# Mutations at the interface between a nanobody and a bacterial AAA ATPase

The target was a bacterial AAA ATPase with the sequence: MHELEALLGRLKMEHLSYQVESLLEQAAKEELNYREFLCRALQHEWSGRHQRGMESRLKQARLPWVKTLEQFDFSFQPGIDRKVVRELAGLAFVERSENVILLGPPGVGKTHLAVALGVKAADAGHRVLFMPLDRLIATLMKARQENRLERQLQQLSYARVLILDEIGYLPMNREEASLFFRLLNRRYEKASIILTSNKGFADWGEMFGDNVLATAILDRLLHHSTTLNIKGESYRLREKRKAGVLSKNLAPEHNEVPPEKTGQPG

The starting binder was a 116-residue nanobody (VHH): QLQLVESGGGLVQAGGSMRLSCAASGSISGLILGWHRQAPGKQRELVAAIGREVTLYDDSVKGRFTISRDNTKNTVYLQMNSLKVEDTAVYYCARIKVTEGIEIYWGQGTQVTVSS

Predicted starting complex, target first:
């Protein structure tokens, strides 16, 4: 027993080391053969390492909540292409450093899907960071003011998956849009962005206040991307109508699917 | 340096149509290109831009102008319909180069004059 504990310590198998006596007692009670015991012991260590790593990555991701794809109610959003969501859940887009763009009116589940894909990525061992766009812009502006912009951009580029929530609700000035562009440029073909917006791409020129800059931003985002346009009634508005808060239909009729990746890069 | 040469400008009556062409000295595949214009006494302004998957237009020309590209001919076009006197300007083809920042490389320009 002392020799086993010493070996587990040298191998840094701390999860197994903590439980080895209990596992031996359980194995004897269950009459496990040697192969069965070895599998169970190694699975215990693997699960402990995986759980600790996942917990750390989820904590570092700063998600507003932890929601999974399994918790998403697709019956409320029949316009969502579930095949596309399944493909995204496979995380090939992360391996290829491609982007995911979730468009649709407020309250249709864009942020839930973005967070759920982030949880999947963290579970798979990827660094994830969630940030509302206004917070991202404020962070970059402060870093520039404090002469540490390059360090801040490097830190934000370190996340393998960056989730940017609610892009385009408020317009950016030119300096803000330029800083956002610099971040996109550093991540281009090196890491993935998942972003949500209630604005179609045709409206992004107004959002950035400079059509040249908007063109450059969209080029970097869309070159290698999957766009999912979520049409349908807002879940939040639907809940308010059930409660009698809203008496009038407020359906936004023109959150149209923007031109998504219908053209190939040249 | 990629060179851009505009053609197709001239005089046209209000309400008329005109097509500008921009021939590039090399491949334009994957590049972001645009048309800018400069009216007398005014600053140069973007009219339309075209990337790999996106086109953007200034509000003053939406629905009237169409930017397009033919990568096999290394050429960018601006189809201008329903021309107004206010569209009178020198029109420049531009390459929008994205590196650490955004740089714009200009052609020679071609004059478009819209008479009433």
């Amino acid at each position: 027993m002392h020799e086993l504990e010493a070996l587990l310590g040298r191998l840094k198998m701390e999860h197994l080391s903590y439980q080895v006596e209990s596992l031996l007692e359980q194995a004897a009670k269950e009459e496990l053969n040697y192969r069965e015991f070895l599998c169970r012991a190694l699975q215990h260590e693997w699960s402990g390492r995986h759980q600790r790593g996942m917990e750390s990555r989820l904590k570092q991701a700063r998600l507003p909540w932890v929601k999974t794809l399994e918790q998403f109610d697709f019956s409320f959003q029949p316009g969502i292409d579930r095949k596309v969501v399944r493909e995204l859940a496979g995380l090939a887009f992360v391996e290829r450093s491609e982007n995911v763009i979730l468009l649709g009116p407020p309250g249709v589940g864009k942020t839930h899907l973005a967070v759920a894909l982030g949880v999947k990525a963290a579970d798979a061992g990827h660094r994830v960071l969630f940030m509302p766009l206004d917070r991202l812009i404020a962070t970059l502006m402060k870093a520039r003011q404090e002469n540490r912009l390059e360090r801040q951009l490097q830190q934000l580029s370190y996340a393998r998956v960056l989730i940017l929530d609610e892009i385009g609700y408020l317009p950016m000035n030119r300096e803000e849009a330029s800083l956002f562009f610099r971040l996109l440029n550093r991540r281009y073909e090196k890491a993935s962005i998942i972003l949500t917006s209630n604005k179609g791409f045709a409206d992004w020129g107004e959002m950035f206040g400079d059509n040249v800059l908007a063109t450059a931003i969209l080029d970097r985002l869309l070159h290698h991307s999957t766009t999912l346009n979520i049409k349908g009634e807002s879940y939040r508005l639907r809940e308010k109508r059930k409660a009698g808060v809203l008496s009038k239909n407020l359906a936004p009729e023109h959150n149209e699917v923007p031109p998504e990746k219908t053209g190939q890069p040249g | 340096q990629l060179q851009l040469v505009e053609s197709g400008g001239g005089l046209v009556q209000a309400g008329g149509s005109m097509r500008l062409s921009c021939a590039a000295s090399g491949s334009i595949s994957g590049l972001i290109l645009g048309w800018h214009r400069q009216a007398p006494g005014k600053q140069r302004e973007l009219v339309a831009a075209i990337g790999r998957e996106v086109t953007l237009y200034d509000d003053s020309v939406k629905g009237r102008f169409t930017i397009s590209r033919d990568n096999t001919k290394n050429t960018v076009y601006l189809q201008m319909n329903s021309l107004k006197v206010e569209d009178t300007a020198v029109y420049y083809c531009a390459r929008i180069k994205v590196t650490e920042g955004i740089e714009i490389y200009w052609g020679q320009g071609t004059q478009v004059t819209v008479s009433s």

Residues are numbered sequentially along each chain, not by an antibody scheme, and every residue named here from 181 upward belongs to the target. All structures and effects on binding were computed, so they are plausible estimates and not measurements.

The site was a helical surface centred on target residues Asn211 to His223, with Phe181 and Asn185 alongside. The binder's CDR3 covered a largely nonpolar patch formed by Phe181, Val212, Leu213 and Ala216. CDR2 lay along Ala214, Thr215, Leu218, Leu222 and His223, while Ile32 of CDR1 met Asp219 and framework Leu46 met Asn211 and Val212. Each variant was made from, and compared with, the best design up to that point, called the working design.

## CDR3 and CDR2 along the central helix

The first mutation, Ile104Leu, replaced a CDR3 isoleucine that rested against target Val212. The binder bearing it was predicted to outperform the starting design and became the working design. Leu104 only grazed Val212, so the contacts did not explain the gain. Leucine branches farther from the backbone than isoleucine and may have suited the conformation of the loop better.

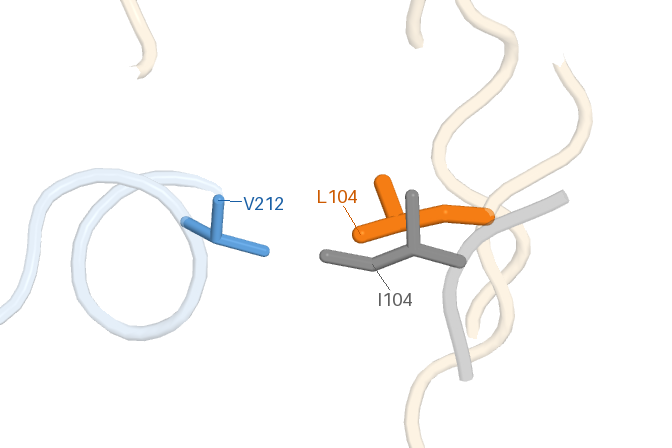
Ile104Leu beside target Val212, with the old side chain in gray, the new one in orange and the target in blue. The close-ups each come from a single predicted structure, whose polar contacts are dashed; the text goes by what most predictions agree on, which may be fewer bonds.

Gly51Val added a side chain at a CDR2 position that had no consistent contact with the target. The mutation seemed to help predicted binding and was carried forward. Val51 lay against target Thr215, Leu218 and Asp219, and the binder shifted its pose. Binder Leu46 gained a backbone hydrogen bond to Asn211, Ile96 reached Thr215, Val54 traded Leu218 for Phe201, and Ala49 lost contact with Thr215. The small nonpolar side chain probably filled a space that glycine had left empty, although its direct contribution could not be separated from that of the shift.

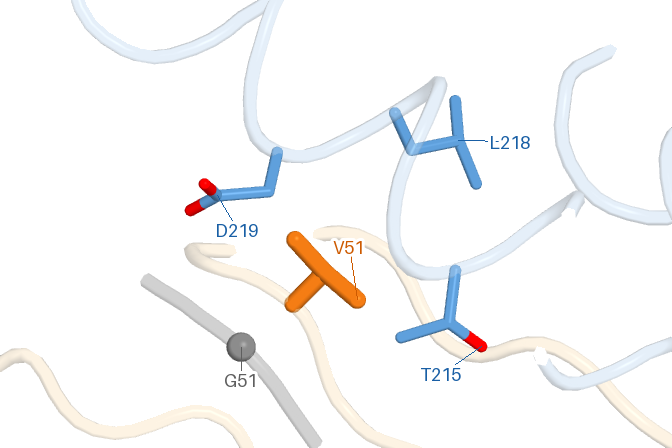
Gly51Val with target Thr215, Leu218 and Asp219.

Asp58Ser shortened a CDR2 residue that formed a hydrogen bond with target Asn211. This variant was predicted to bind about as well as the working design and was not kept. Ser58 scarcely reached Asn211, and the backbone hydrogen bond from binder Leu46 to the same residue also disappeared. These bonds apparently contributed little, as is common for polar groups that can bond to water instead.

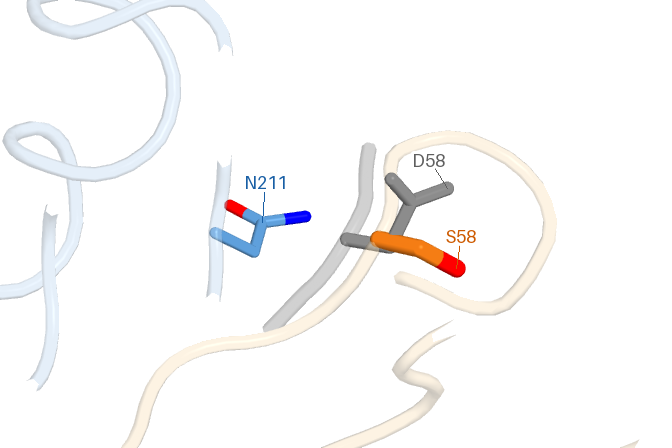
Asp58Ser with target Asn211.

## CDR3 at the Phe181 patch

Ile102Val trimmed a CDR3 side chain that touched target Phe181, Val212, Leu213 and Ala216. In the predictions, the resulting binder performed like the working design, which retained isoleucine. Val102 kept only the contact with Phe181, suggesting that the longer reach across the patch was dispensable.

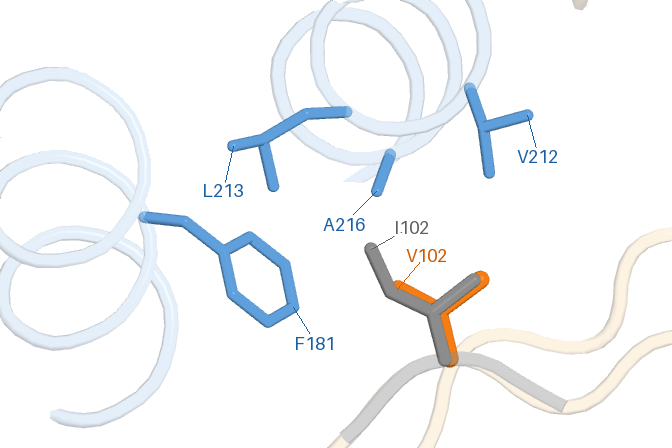
Ile102Val with target Phe181, Val212, Leu213 and Ala216.

Val98Leu enlarged a CDR3 residue that sat among target Phe181, Ala216, Asp219 and Arg220 and made a backbone hydrogen bond to Arg220. The change seemed not to matter for computed binding, and valine stayed. Leu98 had the same neighbours, but the backbone hydrogen bonds from binder positions 98 and 99 to Arg220 were lost. The extra bulk reached no new target residue, which may be why it brought no benefit.

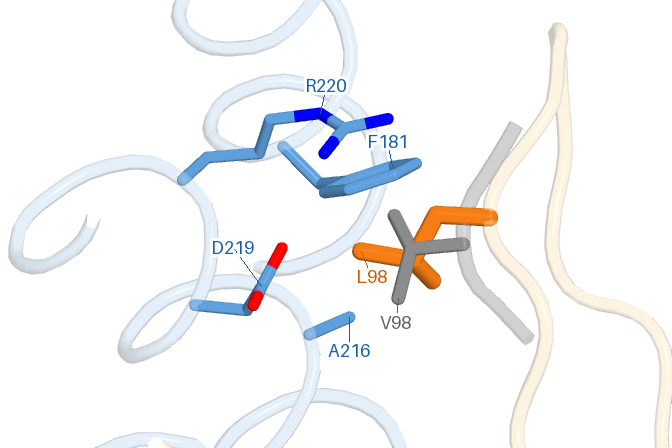
Val98Leu with target Phe181, Ala216, Asp219 and Arg220.

## The margins of CDR2

Tyr57Ser removed an aromatic ring from a binder position that only brushed target Asn211. The variant was expected to bind about as well as the working design and was set aside. Ser57 had no lasting contact with the target, and the ring had presumably added little to the interface.

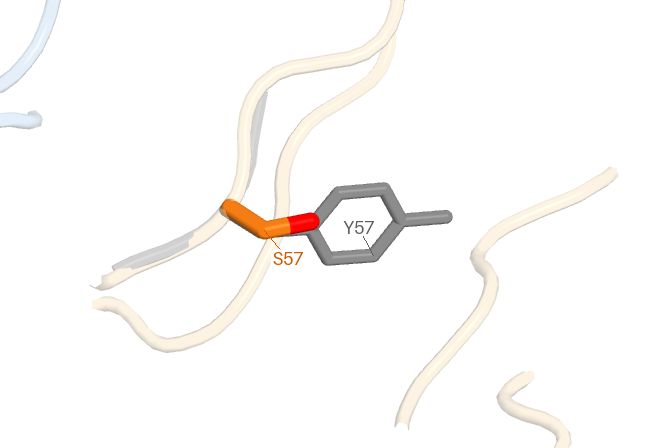
Tyr57Ser, with no target residue close enough to be drawn.

Glu53Gly removed an acidic CDR2 side chain that had no stable target contact in the working design. The binder bearing it outperformed that design in the predictions and took its place. Gly53 did not engage the target either, but its neighbour Arg52 now lay against target Asp219. Glycine may have let the loop bend so that Arg52 was better placed, or the loss of a negative charge may have eased the approach to the aspartate. Either way, the effect appeared to be indirect.

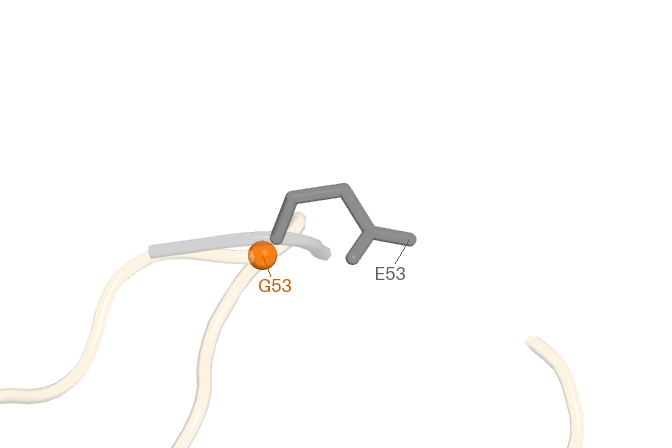
Glu53Gly, with no target residue within drawing range.

Thr55Arg placed a long, positively charged side chain where the binder's threonine lightly touched target Ala202. It appeared to make no difference to modelled binding and was not adopted. Arg55 remained in marginal contact with Ala202, probably too peripheral to contribute. A salt bridge appeared elsewhere, between binder Lys62 and target Glu206, without evident benefit.

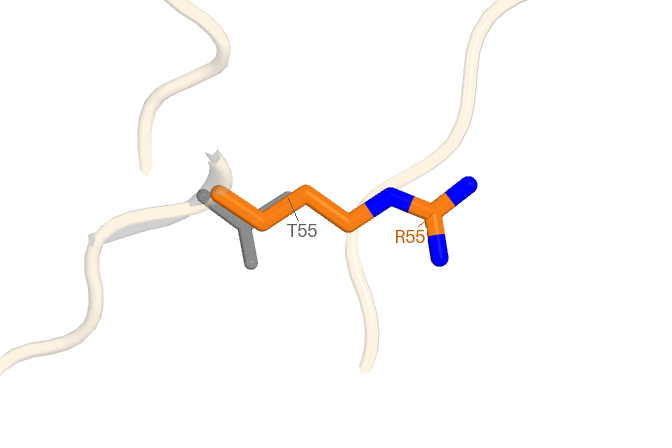
Thr55Arg, with no target residue near enough to be shown.

## Along the CDR3 loop

Ile96Gln introduced an amide where the binder's isoleucine leaned on target Thr215. The variant had about the same predicted binding as the working design, so isoleucine was retained. Gln96 preserved the contact with Thr215 and added a hydrogen bond to the backbone of target Val212. That bond may only have repaid the cost of taking the amide out of water.

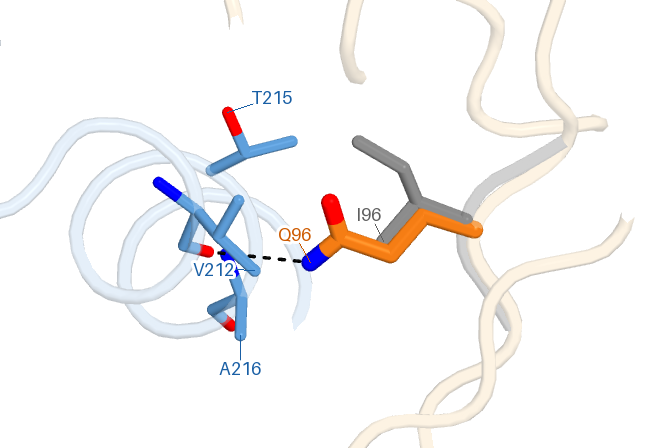
Ile96Gln with target Val212, Thr215 and Ala216.

Glu103Lys reversed the charge of a CDR3 residue with no regular partner on the target. The binder carrying it was computed to perform like the working design, which was left unchanged. Lys103 found no partner either, so the sign of the charge probably mattered little at this position.

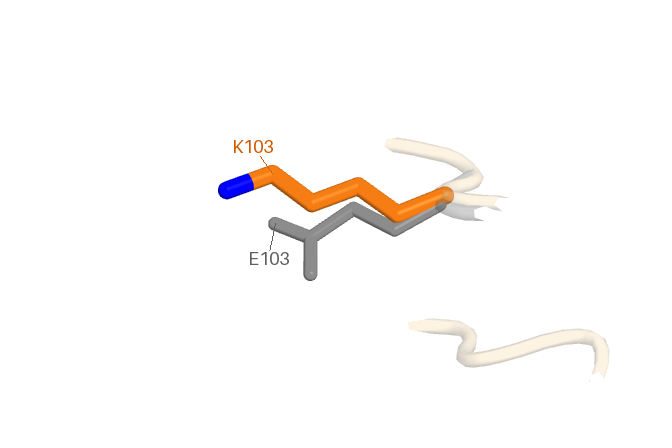
Glu103Lys, with the old binder laid onto the new pose and no target residue close enough to be drawn.

Glu100Tyr exchanged an acidic side chain for an aromatic one at a binder position linked to target Asn185 by a backbone hydrogen bond. The mutation seemed neutral for predicted binding and was not carried forward. Tyr100 made the same bond, consistent with an interaction that depended little on the side chain.

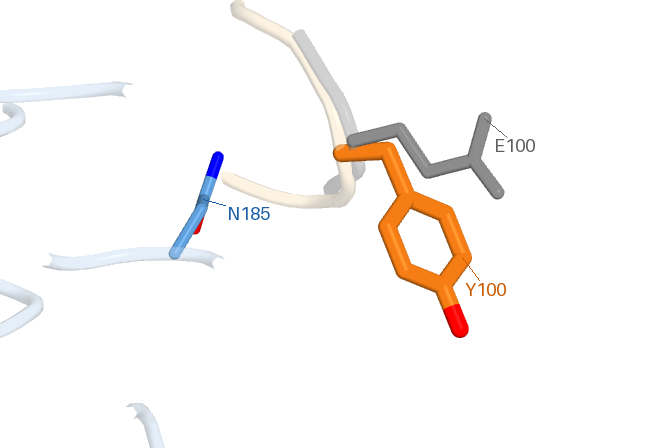
Glu100Tyr with target Asn185.

Val98Leu was then tried again, now in the presence of Gly53. The valine still contacted target Phe181, Ala216, Asp219 and Arg220, with its backbone hydrogen bond to Arg220. The variant was again predicted to bind about as well, and valine remained. This time Leu98 kept the hydrogen bond along with the other contacts, while binder Thr99 lost its bond to Arg220 and Lys62 paired with target Glu206. The patch appeared to accept either aliphatic residue.

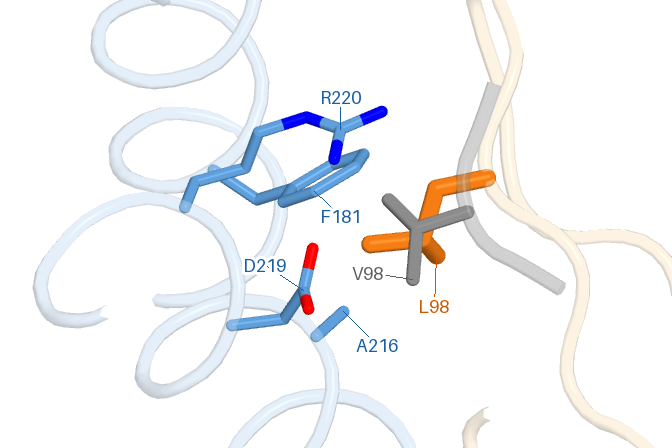
Val98Leu among target Phe181, Ala216, Asp219 and Arg220.

## CDR2 between Phe201 and the central helix

Val54Ile lengthened a binder side chain that nestled against target Phe201 and Leu222. The binder bearing it matched the working design in the predictions and did not replace it. Ile54 touched the same residues, suggesting that valine already covered this surface adequately. Elsewhere, the salt bridge from binder Lys62 to Glu206 appeared, and the backbone hydrogen bond from Leu46 to Asn211 was lost.

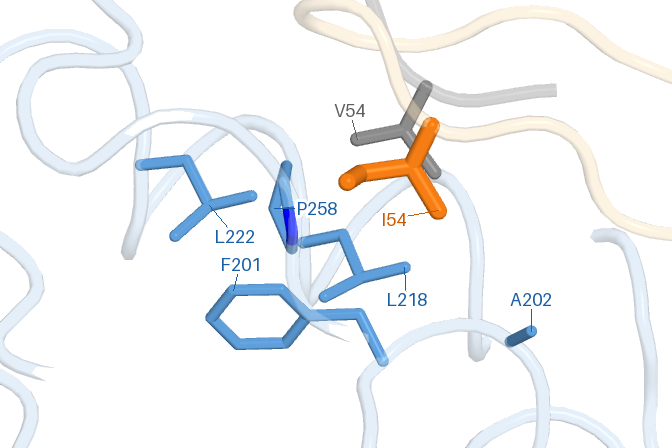
Val54Ile with target Phe201, Ala202, Leu218, Leu222 and Pro258.

Leu56Arg put a charged residue in place of a CDR2 leucine seated against target Ala214, Thr215 and Leu218. The mutation seemed to hurt predicted binding, and leucine was kept. Arg56 still touched Leu218 and formed hydrogen bonds with Thr215 and with Asn211, including its backbone. However, the close packing against Ala214 and Thr215 was gone, as was the backbone bond from binder Leu46 to Asn211. The new bonds probably failed to compensate for holding a bulky charged group against a mostly nonpolar surface.

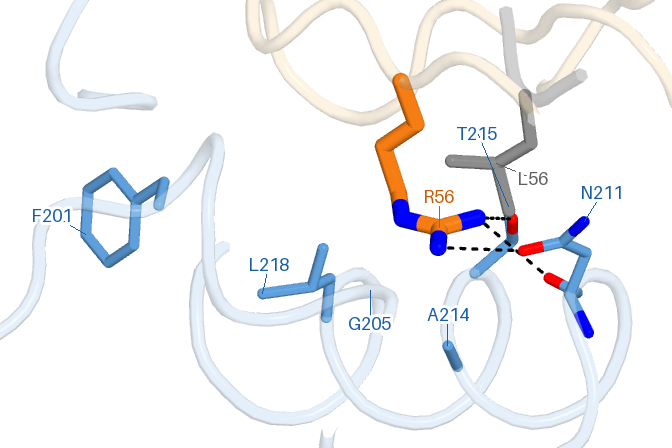
Leu56Arg with target Phe201, Gly205, Asn211, Ala214, Thr215 and Leu218.

Asp58Tyr substituted an aromatic residue for the binder aspartate that hydrogen-bonded to target Asn211. The variant was modelled as binding about as well as the working design and was not retained. Tyr58 lay against target Gly205 and Asn211 and formed hydrogen bonds with Thr215 and the backbone of Asn211. Meanwhile binder Leu56 lost its contacts with Ala214 and Thr215, and Asp59 was no longer close to the like-charged target Glu206. Gains and losses may have cancelled, and together with the serine variant this suggested a tolerant position.

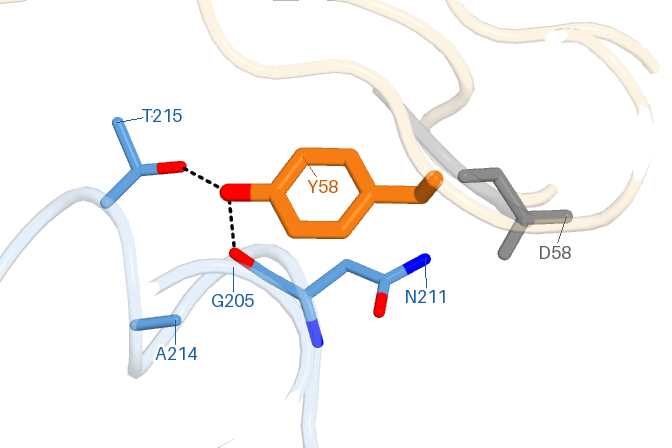
Asp58Tyr with target Gly205, Asn211, Ala214 and Thr215.

## The interface as a whole

The best design carried Gly51Val + Glu53Gly + Ile104Leu and had the sequence: QLQLVESGGGLVQAGGSMRLSCAASGSISGLILGWHRQAPGKQRELVAAIVRGVTLYDDSVKGRFTISRDNTKNTVYLQMNSLKVEDTAVYYCARIKVTEGIELYWGQGTQVTVSS

It was predicted to bind far better than the starting nanobody, and its interface was modelled with confidence. In this complex binder Arg52 formed a salt bridge with target Asp219 and also rested against Leu222 and His223.

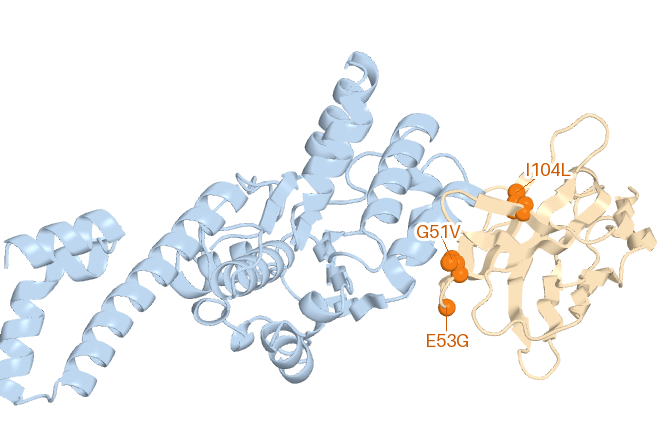
The final complex, with the target in pale blue, the binder in pale orange and the side chains that differ from the start as orange spheres.

The predictions favored a binder that covered the target's helical surface with aliphatic side chains. In CDR2 this meant valine over glycine at position 51, facing Thr215, Leu218 and Asp219; valine or isoleucine at 54, facing Phe201 and Leu222; and leucine at 56. Glycine was favored over glutamate at 53, next to the arginine that paired with Asp219.

In CDR3, valine or leucine at 98 and isoleucine or valine at 102 served about equally against Phe181, and leucine was favored over isoleucine at 104. Binder residues 98 to 100 supplied backbone hydrogen bonds to Arg220 and Asn185. Ile32, Leu46, Arg52 and Thr99 were part of the interface but were never mutated, so their side-chain requirements remained unknown.

The change to avoid was arginine at binder position 56, where a charge displaced nonpolar packing. The substitutions tried at 55, 57, 100 and 103 offered no predicted advantage, and neither did added hydrogen bonds at 58 and 96. Overall, the predictions favored filling space against the helix with a compact nonpolar side chain and preserving the packing around it.